Biochemist: The target is a STAS/SEC14 domain-containing protein from Asticcacaulis: MRSRLIFSIDEEQKRITVRYIGDISGNEIVTELTKHLESVGDVWLYDMTFDMRRFEGFVPFEELARLAKHWATIAQGRDVGRKVAIVSNDPLVLARANAYSIEFPTRSFRIFQDMADADLWLDGELTESAAKLVS

The starting nanobody, numbered sequentially along its chain, is: QVQLQESGGGLVQAGGSLRLSCAASGSTSSIEAVGWYRQAPGKEREQVAGILSDGSTGYADSVKGRFTISRDNDTVYLQMNSLKPEDTAVYYCAAALYSSSRSYSGFEYWGQGTQVTVSS

Predicted structure:
Amino acid sequence: MRSRLIFSIDEEQKRITVRYIGDISGNEIVTELTKHLESVGDVWLYDMTFDMRRFEGFVPFEELARLAKHWATIAQGRDVGRKVAIVSNDPLVLARANAYSIEFPTRSFRIFQDMADADLWLDGELTESAAKLVS
Amino acid sequence: QVQLQESGGGLVQAGGSLRLSCAASGSTSSIEAVGWYRQAPGKEREQVAGILSDGSTGYADSVKGRFTISRDNDTVYLQMNSLKPEDTAVYYCAAALYSSSRSYSGFEYWGQGTQVTVSS
Repeated sequence: MRSRLIFSIDEEQKRITVRYIGDISGNEIVTELTKHLESVGDVWLYDMTFDMRRFEGFVPFEELARLAKHWATIAQGRDVGRKVAIVSNDPLVLARANAYSIEFPTRSFRIFQDMADADLWLDGELTESAAKLVS
Repeated sequence: QVQLQESGGGLVQAGGSLRLSCAASGSTSSIEAVGWYRQAPGKEREQVAGILSDGSTGYADSVKGRFTISRDNDTVYLQMNSLKPEDTAVYYCAAALYSSSRSYSGFEYWGQGTQVTVSS
């Protein structure tokens, strides 16, 4: 079965979920993600969940930086404080946590092991750690 | 262009320690990440630890506090302490490259594996 990204959009709650399946390449991830994000009106108002639990690949830092450049063009800084949940048990996703905040400085990032905790955080039912974001 | 060779596996009693080594050769400056994986018979392969080229590390919950990944030059180590019978598996190291070709995803290069057996 082919590796892919699966997009799901909730326009009412302003949420996008992106699910990674298989070992899809970093180049294809950034290309496809940019394409879909450009097709969504007012996309900078959305919170996002990146479900990487079925991801078998690795995204090179160079591709993460390329995505950040594309996002800066799309959002133009209008996305301050919008949340990004990353759902993964992959040790290398955990190792990269600080890079997400550096490359996307206007958004709030947290990494979770399951979707339920990510959903609670997006709902405002888990307290954000402002001290972790400052430090 | 990268070759990986594991060593350090063996038989050890529960509570014991082993240190695995993953020696990289070839175009080693192109390596962005090294991961340690394990696969027990009849189970899916799982990643237990990873290290990025900047030295950042991460661990699976099942091994946190017991396993430590580190790097010295072109060799990546996995120190395994307080070993349990459920740690019994073939352990593999794998490398992901900085990729300008954009044609590869995930871990391109894998070692042959080293058996770790933890007896009760």

Structural biologist: All structures and binding effects here are computed predictions, with no experimental measurements behind them.

Biochemist: Would a nanobody with Ala33 to Leu, in CDR1, outcompete the starting design?

Structural biologist: No, it is predicted to lose badly. Ala33 sits against the target's Phe58 and Leu92, and with leucine there is no reliable binding pose. The space probably suits only a small side chain. The starting design remains the parent.

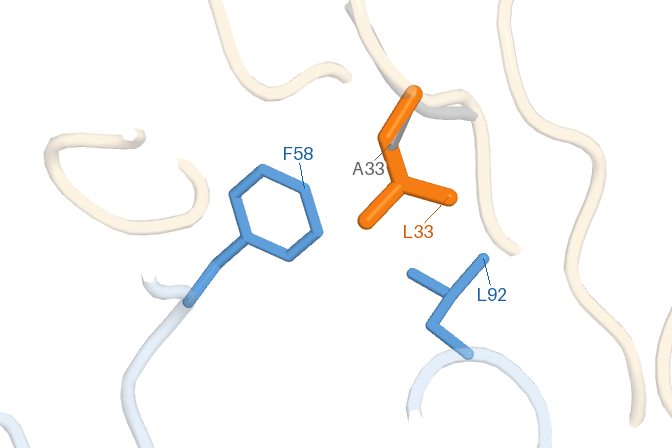
Ala33 to Leu is overlaid on the parent's pose, with the old side chain gray, the new one orange, and target Phe58 and Leu92 blue. Only one of the repeated predictions is pictured each time, with dashes for its possible hydrogen bonds; the text counts only contacts that most of the models share.

Biochemist: True or false: Leu52 to Ala, in CDR2, would impair recognition.

Structural biologist: True, and severely, in the prediction. Leu52 nestles among the target's Phe58, Leu92, Ala95 and Arg96. The alanine variant cannot be placed with confidence, which suggests that this patch needs the larger hydrophobic side chain.

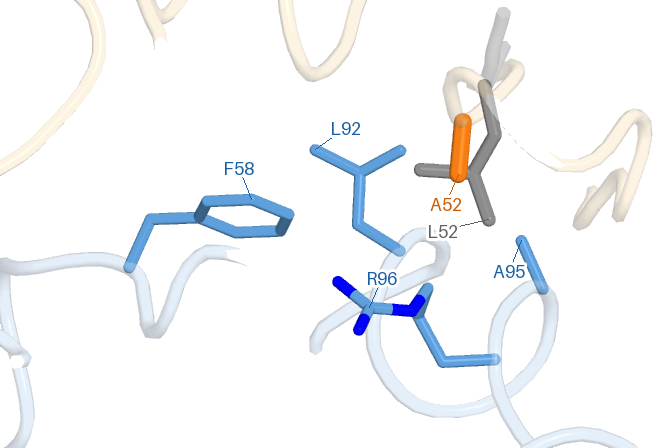
Leu52 to Ala is shown with target Phe58, Leu92, Ala95 and Arg96.

Biochemist: Sort Val34 to Ile in CDR1, together with Glu108 to Ala in CDR3: stronger binder, weaker binder or no change?

Structural biologist: A stronger predicted binder, and the new parent. Residue 34 only grazes target Leu92 before and after, and residue 108 has no lasting contact either way. Framework Gln47 gains packing against target Asp90, so the effect may be indirect. Neither mutation can be credited alone.

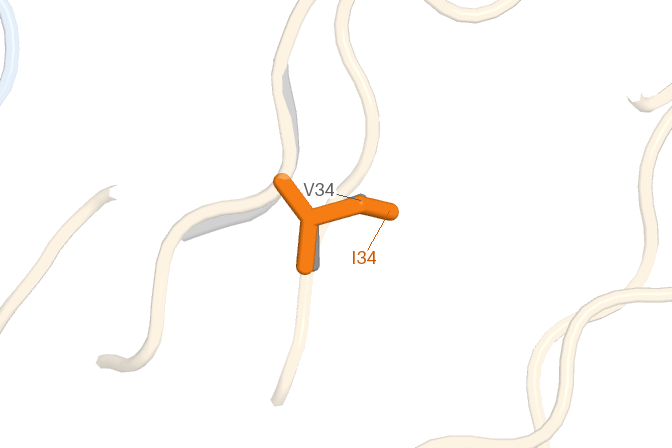
Val34 to Ile is shown, with no target residue close enough to draw.

Biochemist: Does Tyr98 to Lys, in CDR3, tighten or loosen the modelled complex?

Structural biologist: It tightens the modelled complex, and this variant becomes the parent. Tyrosine makes no consistent contact, whereas lysine brushes the target's Pro60 and Glu62. A positive charge near that glutamate may help, though the contact is marginal.

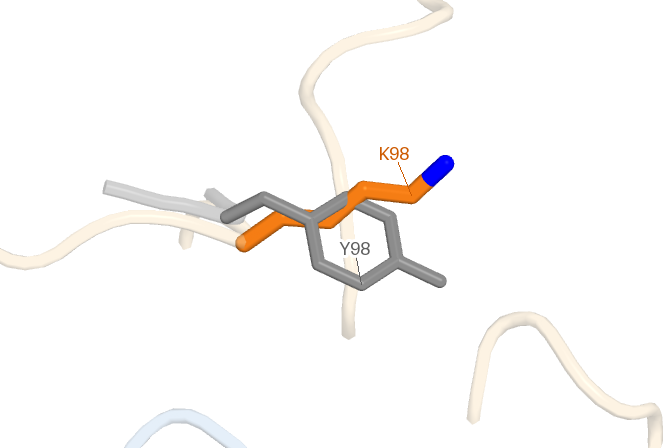
Tyr98 to Lys is shown, with no target residue within drawing range.

Biochemist: How do you rate Ala96 to Met, in CDR3?

Structural biologist: Most likely neutral for predicted binding, so the parent stays. Methionine keeps alanine's contact with target Phe58 and also reaches target Leu92, but the binder's Leu52 and Phe107 lose their hold on that leucine. The changes seem to cancel.

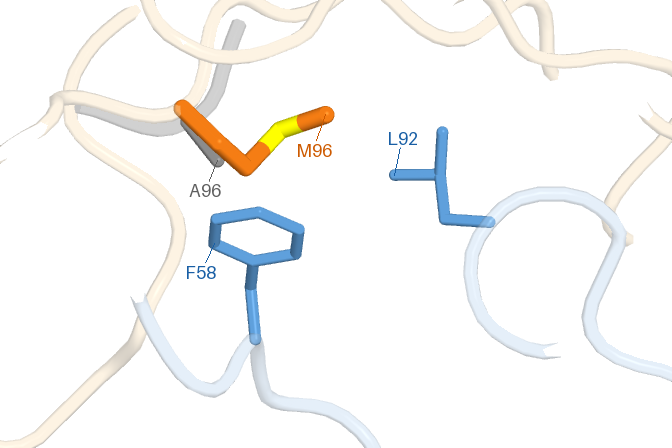
Ala96 to Met is shown with target Phe58 and Leu92.

Biochemist: Would Tyr104 to Thr, in CDR3, outcompete the parent?

Structural biologist: Plausibly not; they are evenly matched in the model, and tyrosine stays. Either residue merely skims target Ser25, so the ring appears to add little.

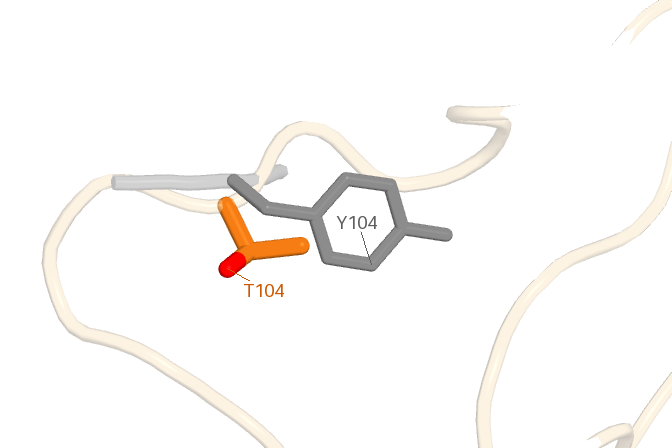
Tyr104 to Thr is shown, with no target residue near enough to include.

Biochemist: True or false: Gly106 to Val, in CDR3, would impair recognition.

Structural biologist: True, as modelled, so it is dropped. Glycine lightly touches the target's Gly57 and Phe58, while valine presses against Phe58. That added contact doesn't explain the loss; perhaps the loop needs glycine's backbone freedom.

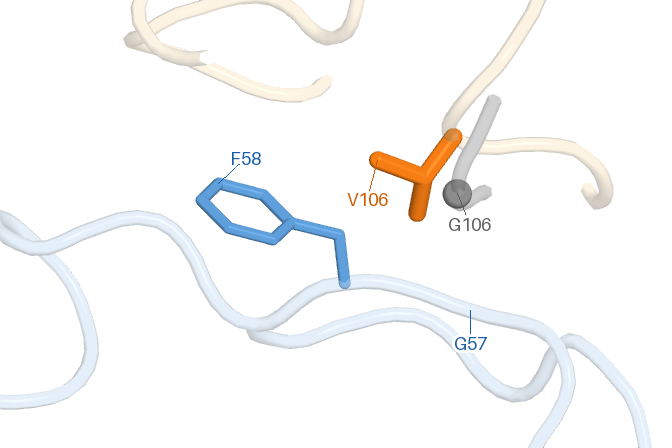
Gly106 to Val is shown with target Gly57 and Phe58.

Biochemist: Which bin for Glu32 to Trp, in CDR1: stronger, weaker or unchanged?

Structural biologist: Much weaker by prediction, so glutamate stays. Glu32 lies against the target's Phe58, Pro60 and Phe61, hydrogen-bonds to the Phe61 backbone and forms a salt bridge with target Arg96. Tryptophan yields no dependable pose, probably because a bulky, neutral ring cannot replace those polar links.

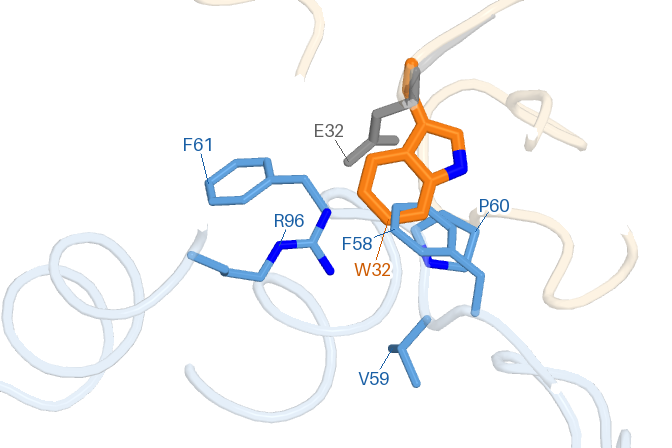
Glu32 to Trp is overlaid on the parent's pose beside target Phe58, Val59, Pro60, Phe61 and Arg96.

Biochemist: Does Ser105 to Val, in CDR3, tighten or loosen the complex?

Structural biologist: Neither; computed binding is about the same, and the parent stands. Serine both touches and hydrogen-bonds to target Asp23. Valine keeps only the packing, so that hydrogen bond looks dispensable.

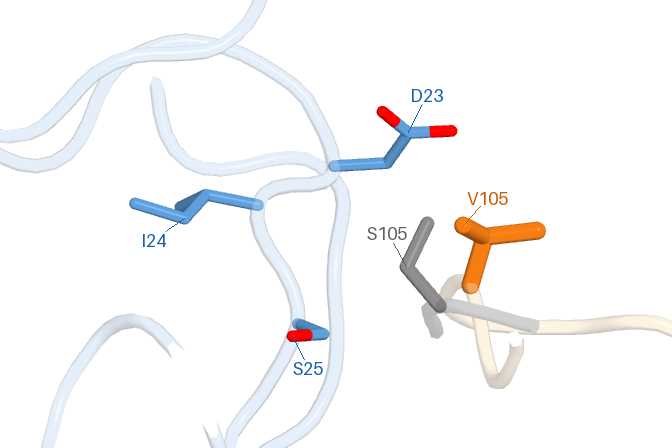
Ser105 to Val is shown with target Asp23, Ile24 and Ser25.

Biochemist: Rate the step combining Gly50 to Ile in CDR2 with Phe107 to His in CDR3.

Structural biologist: Very harmful to predicted binding, so neither is kept. Gly50 just reaches the target's Pro91 and Leu92, and Phe107 rests on that same leucine. The variant has no trustworthy pose. Isoleucine may crowd the interface, or the more polar histidine may weaken hydrophobic packing; this step cannot separate them.

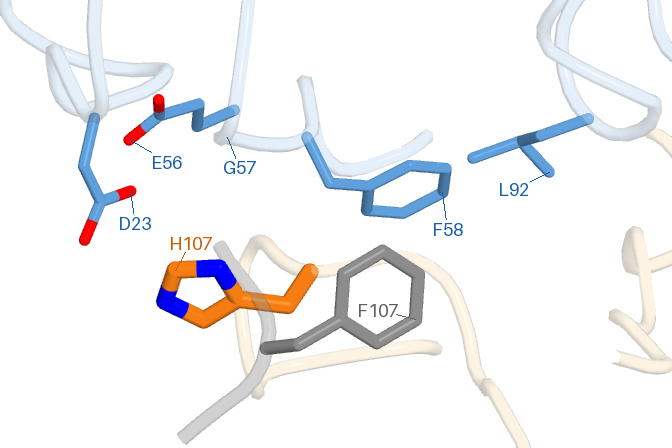
Phe107 to His is shown with target Asp23, Glu56, Gly57, Phe58 and Leu92.

Biochemist: Would Ser99 to Asp, in CDR3, outcompete the parent?

Structural biologist: Plausibly not; the prediction puts them level, and serine stays. Its hydrogen bond to target Glu62 disappears, and aspartate finds no stable contact. Like charges may keep the two apart, but at little apparent cost.

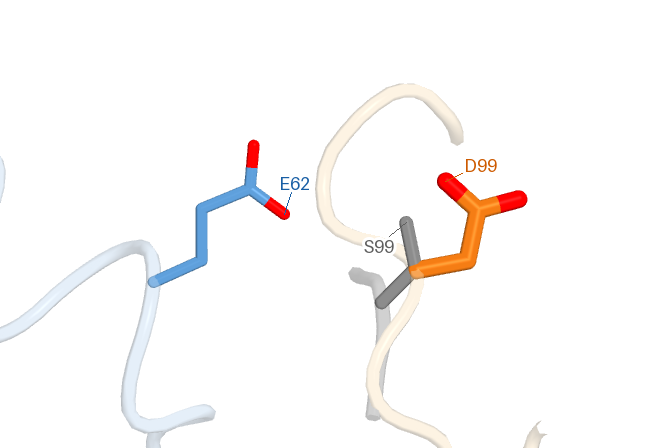
Ser99 to Asp is shown with target Glu62.

Biochemist: True or false: Gly58 to Tyr, in the binder's CDR2, would impair recognition.

Structural biologist: True, with a large predicted loss, so glycine stays. It lies just within reach of the target's Pro91, Leu94 and Ala95. With tyrosine the binder finds no convincing placement, suggesting too little room for a ring beside that helix.

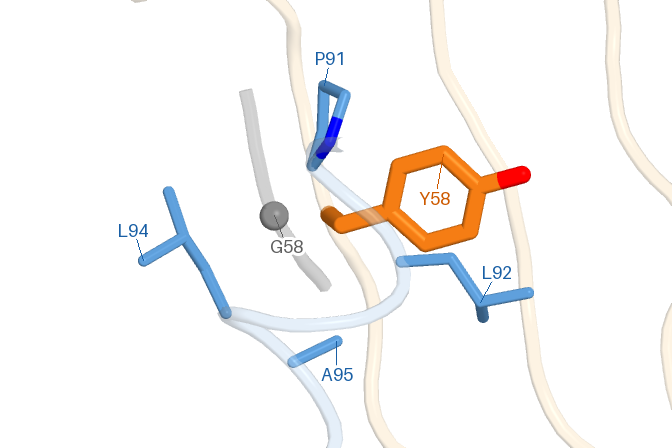
Binder Gly58 to Tyr is shown with target Pro91, Leu92, Leu94 and Ala95.

Biochemist: Sort Leu52 to Phe in CDR2, plus Arg102 to Ser in CDR3: stronger, weaker or unchanged?

Structural biologist: Weaker in the model, and both are dropped. Phenylalanine meets the same target residues as leucine: Phe58, Leu92, Ala95 and Arg96. Arg102 forms salt bridges with target Glu62 and Glu63 in the starting design but has no persistent contact in the parent, and serine only grazes target Ser25. The contacts don't reveal which mutation costs more, or why.

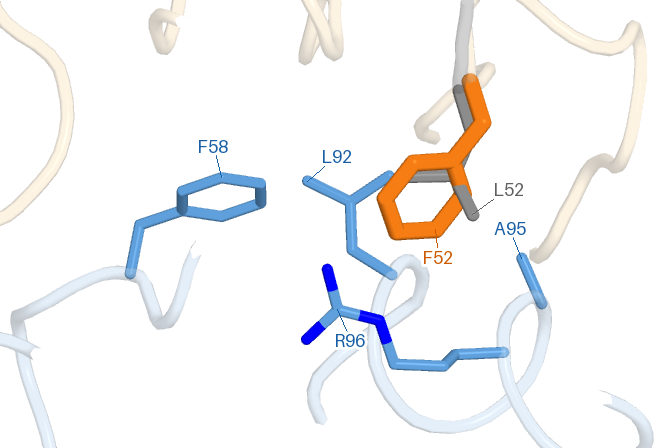
Leu52 to Phe is shown with target Phe58, Leu92, Ala95 and Arg96.

Biochemist: Do Leu97 to Ile and Phe107 to Trp, together in CDR3, tighten or loosen the complex?

Structural biologist: They loosen the modelled complex, so the parent holds. Residue 97 still brushes target Pro60 but no longer Phe58. Tryptophan keeps the contact with target Leu92 and adds Phe58, while binder Ala33 loses its packing against Leu92. Either mutation might disturb the fit around this hydrophobic patch.

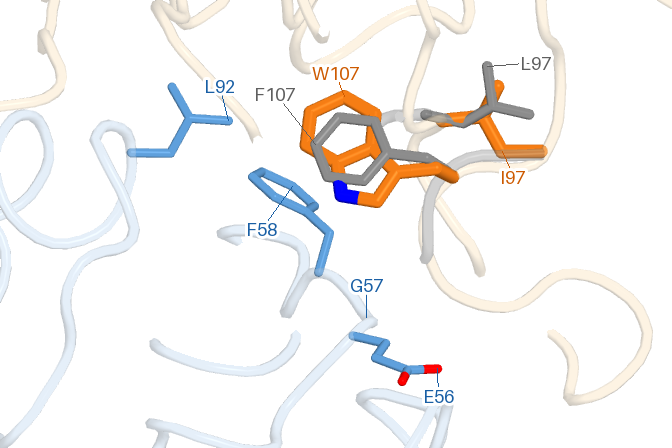
Phe107 to Trp and Leu97 to Ile are shown with target Glu56, Gly57, Phe58 and Leu92.

Biochemist: Rate Ser56 to Val in CDR2, paired with Ser100 to Thr in CDR3.

Structural biologist: Most likely harmful to predicted binding, so both serines stay. Residue 56 leans on target Ala95 either way. Ser100 skims the target's Gly26, Asn27, Pro60, Glu62 and Glu63, whereas threonine retains only the light touch on Pro60. Branching may fit poorly at either site, but neither mutation is isolated.

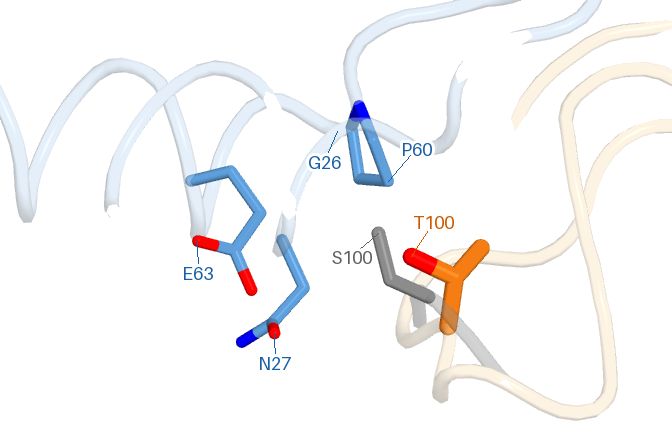
Ser100 to Thr is shown with target Gly26, Asn27, Pro60 and Glu63.

Biochemist: Would Leu52 to Trp, in CDR2, outcompete the parent?

Structural biologist: No, it is expected to lose, and leucine stays. Tryptophan retains target Phe58, Leu92 and Arg96 and adds a hydrogen bond to the Leu92 backbone, but gives up Ala95. Taken with the alanine and phenylalanine variants, this suggests that leucine's size and shape suit the site.

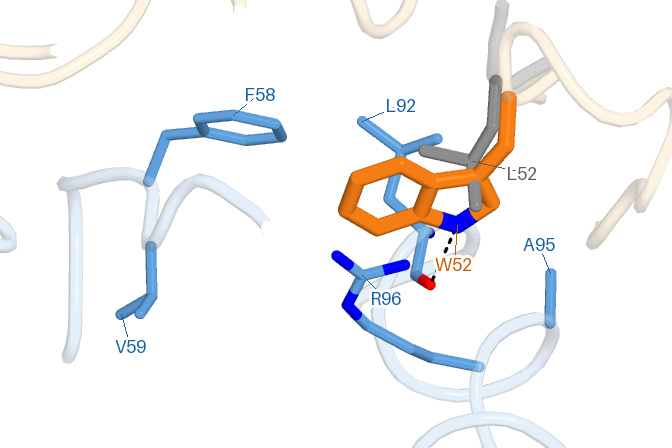
Leu52 to Trp is shown with target Phe58, Val59, Leu92, Ala95 and Arg96.

Biochemist: True or false: Leu97 to Val, in CDR3, would impair recognition.

Structural biologist: True, and greatly, by prediction, so it is dropped. Leu97 only brushes the target's Phe58 and Pro60. Valine loses those touches, and the salt bridge from binder Glu32 to target Arg96 goes too. Leu97 may support the neighbouring interface in a way beta-branched residues cannot, which would also fit the isoleucine step.

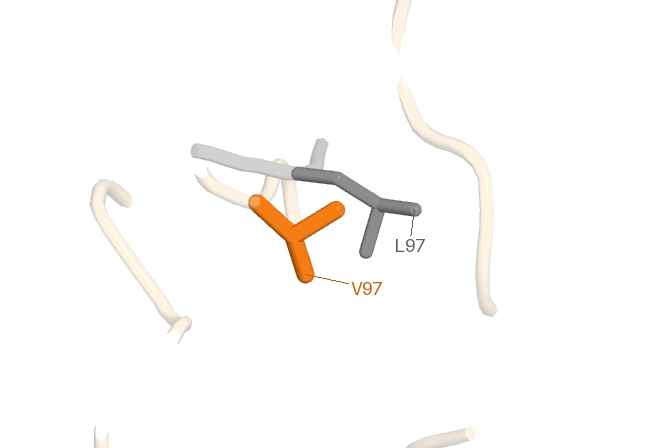
Leu97 to Val is shown, with no target residue close enough to draw.

Biochemist: Which design comes out best overall?

Structural biologist: The one carrying Val34 to Ile, Tyr98 to Lys and Glu108 to Ala. It has a confidently modelled interface and is predicted to bind far better than the start: QVQLQESGGGLVQAGGSLRLSCAASGSTSSIEAIGWYRQAPGKEREQVAGILSDGSTGYADSVKGRFTISRDNDTVYLQMNSLKPEDTAVYYCAAALKSSSRSYSGFAYWGQGTQVTVSS

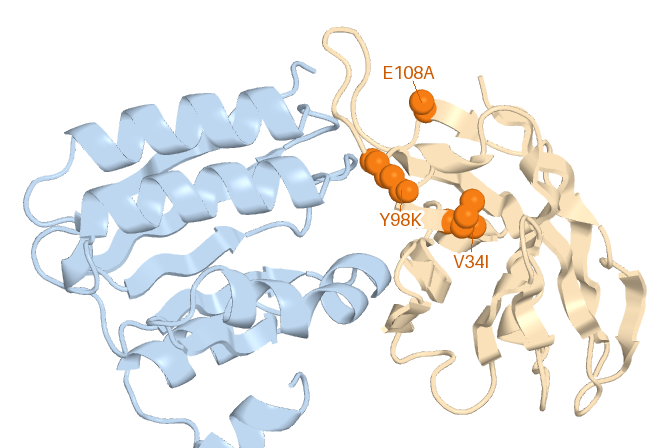
The whole final complex is shown with the target pale blue, the binder pale orange and the side chains that differ from the start as orange spheres.

Biochemist: What does this target want from a binder?

Structural biologist: The predictions favor a close hydrophobic fit around the target's Phe58 and Leu92, supplied by the binder's small Ala33 and Ala96, medium-sized Leu52 and aromatic Phe107. They also favor an acidic Glu32, linking to target Arg96 and the Phe61 backbone, with binder Leu97 apparently in support.

Around that core, binder Gln47 and Asp61 hydrogen-bond to target Asp90 and Gln113 respectively, and binder Ser56 rests on target Ala95. The predicted gains come from binder residues with little direct contact: Lys98, and Ile34 together with Ala108. Positions 96, 99, 104 and 105 tolerate the mutations tried without benefit.

In the binder, the predictions argue against adding bulk at Ala33, Gly58 or Gly106, putting a large ring at Glu32, resizing Leu52 or shortening Leu97. Changes at Gly50, Ser56, Ser100, Arg102 and Phe107 call for caution too, though that evidence comes only from paired mutations.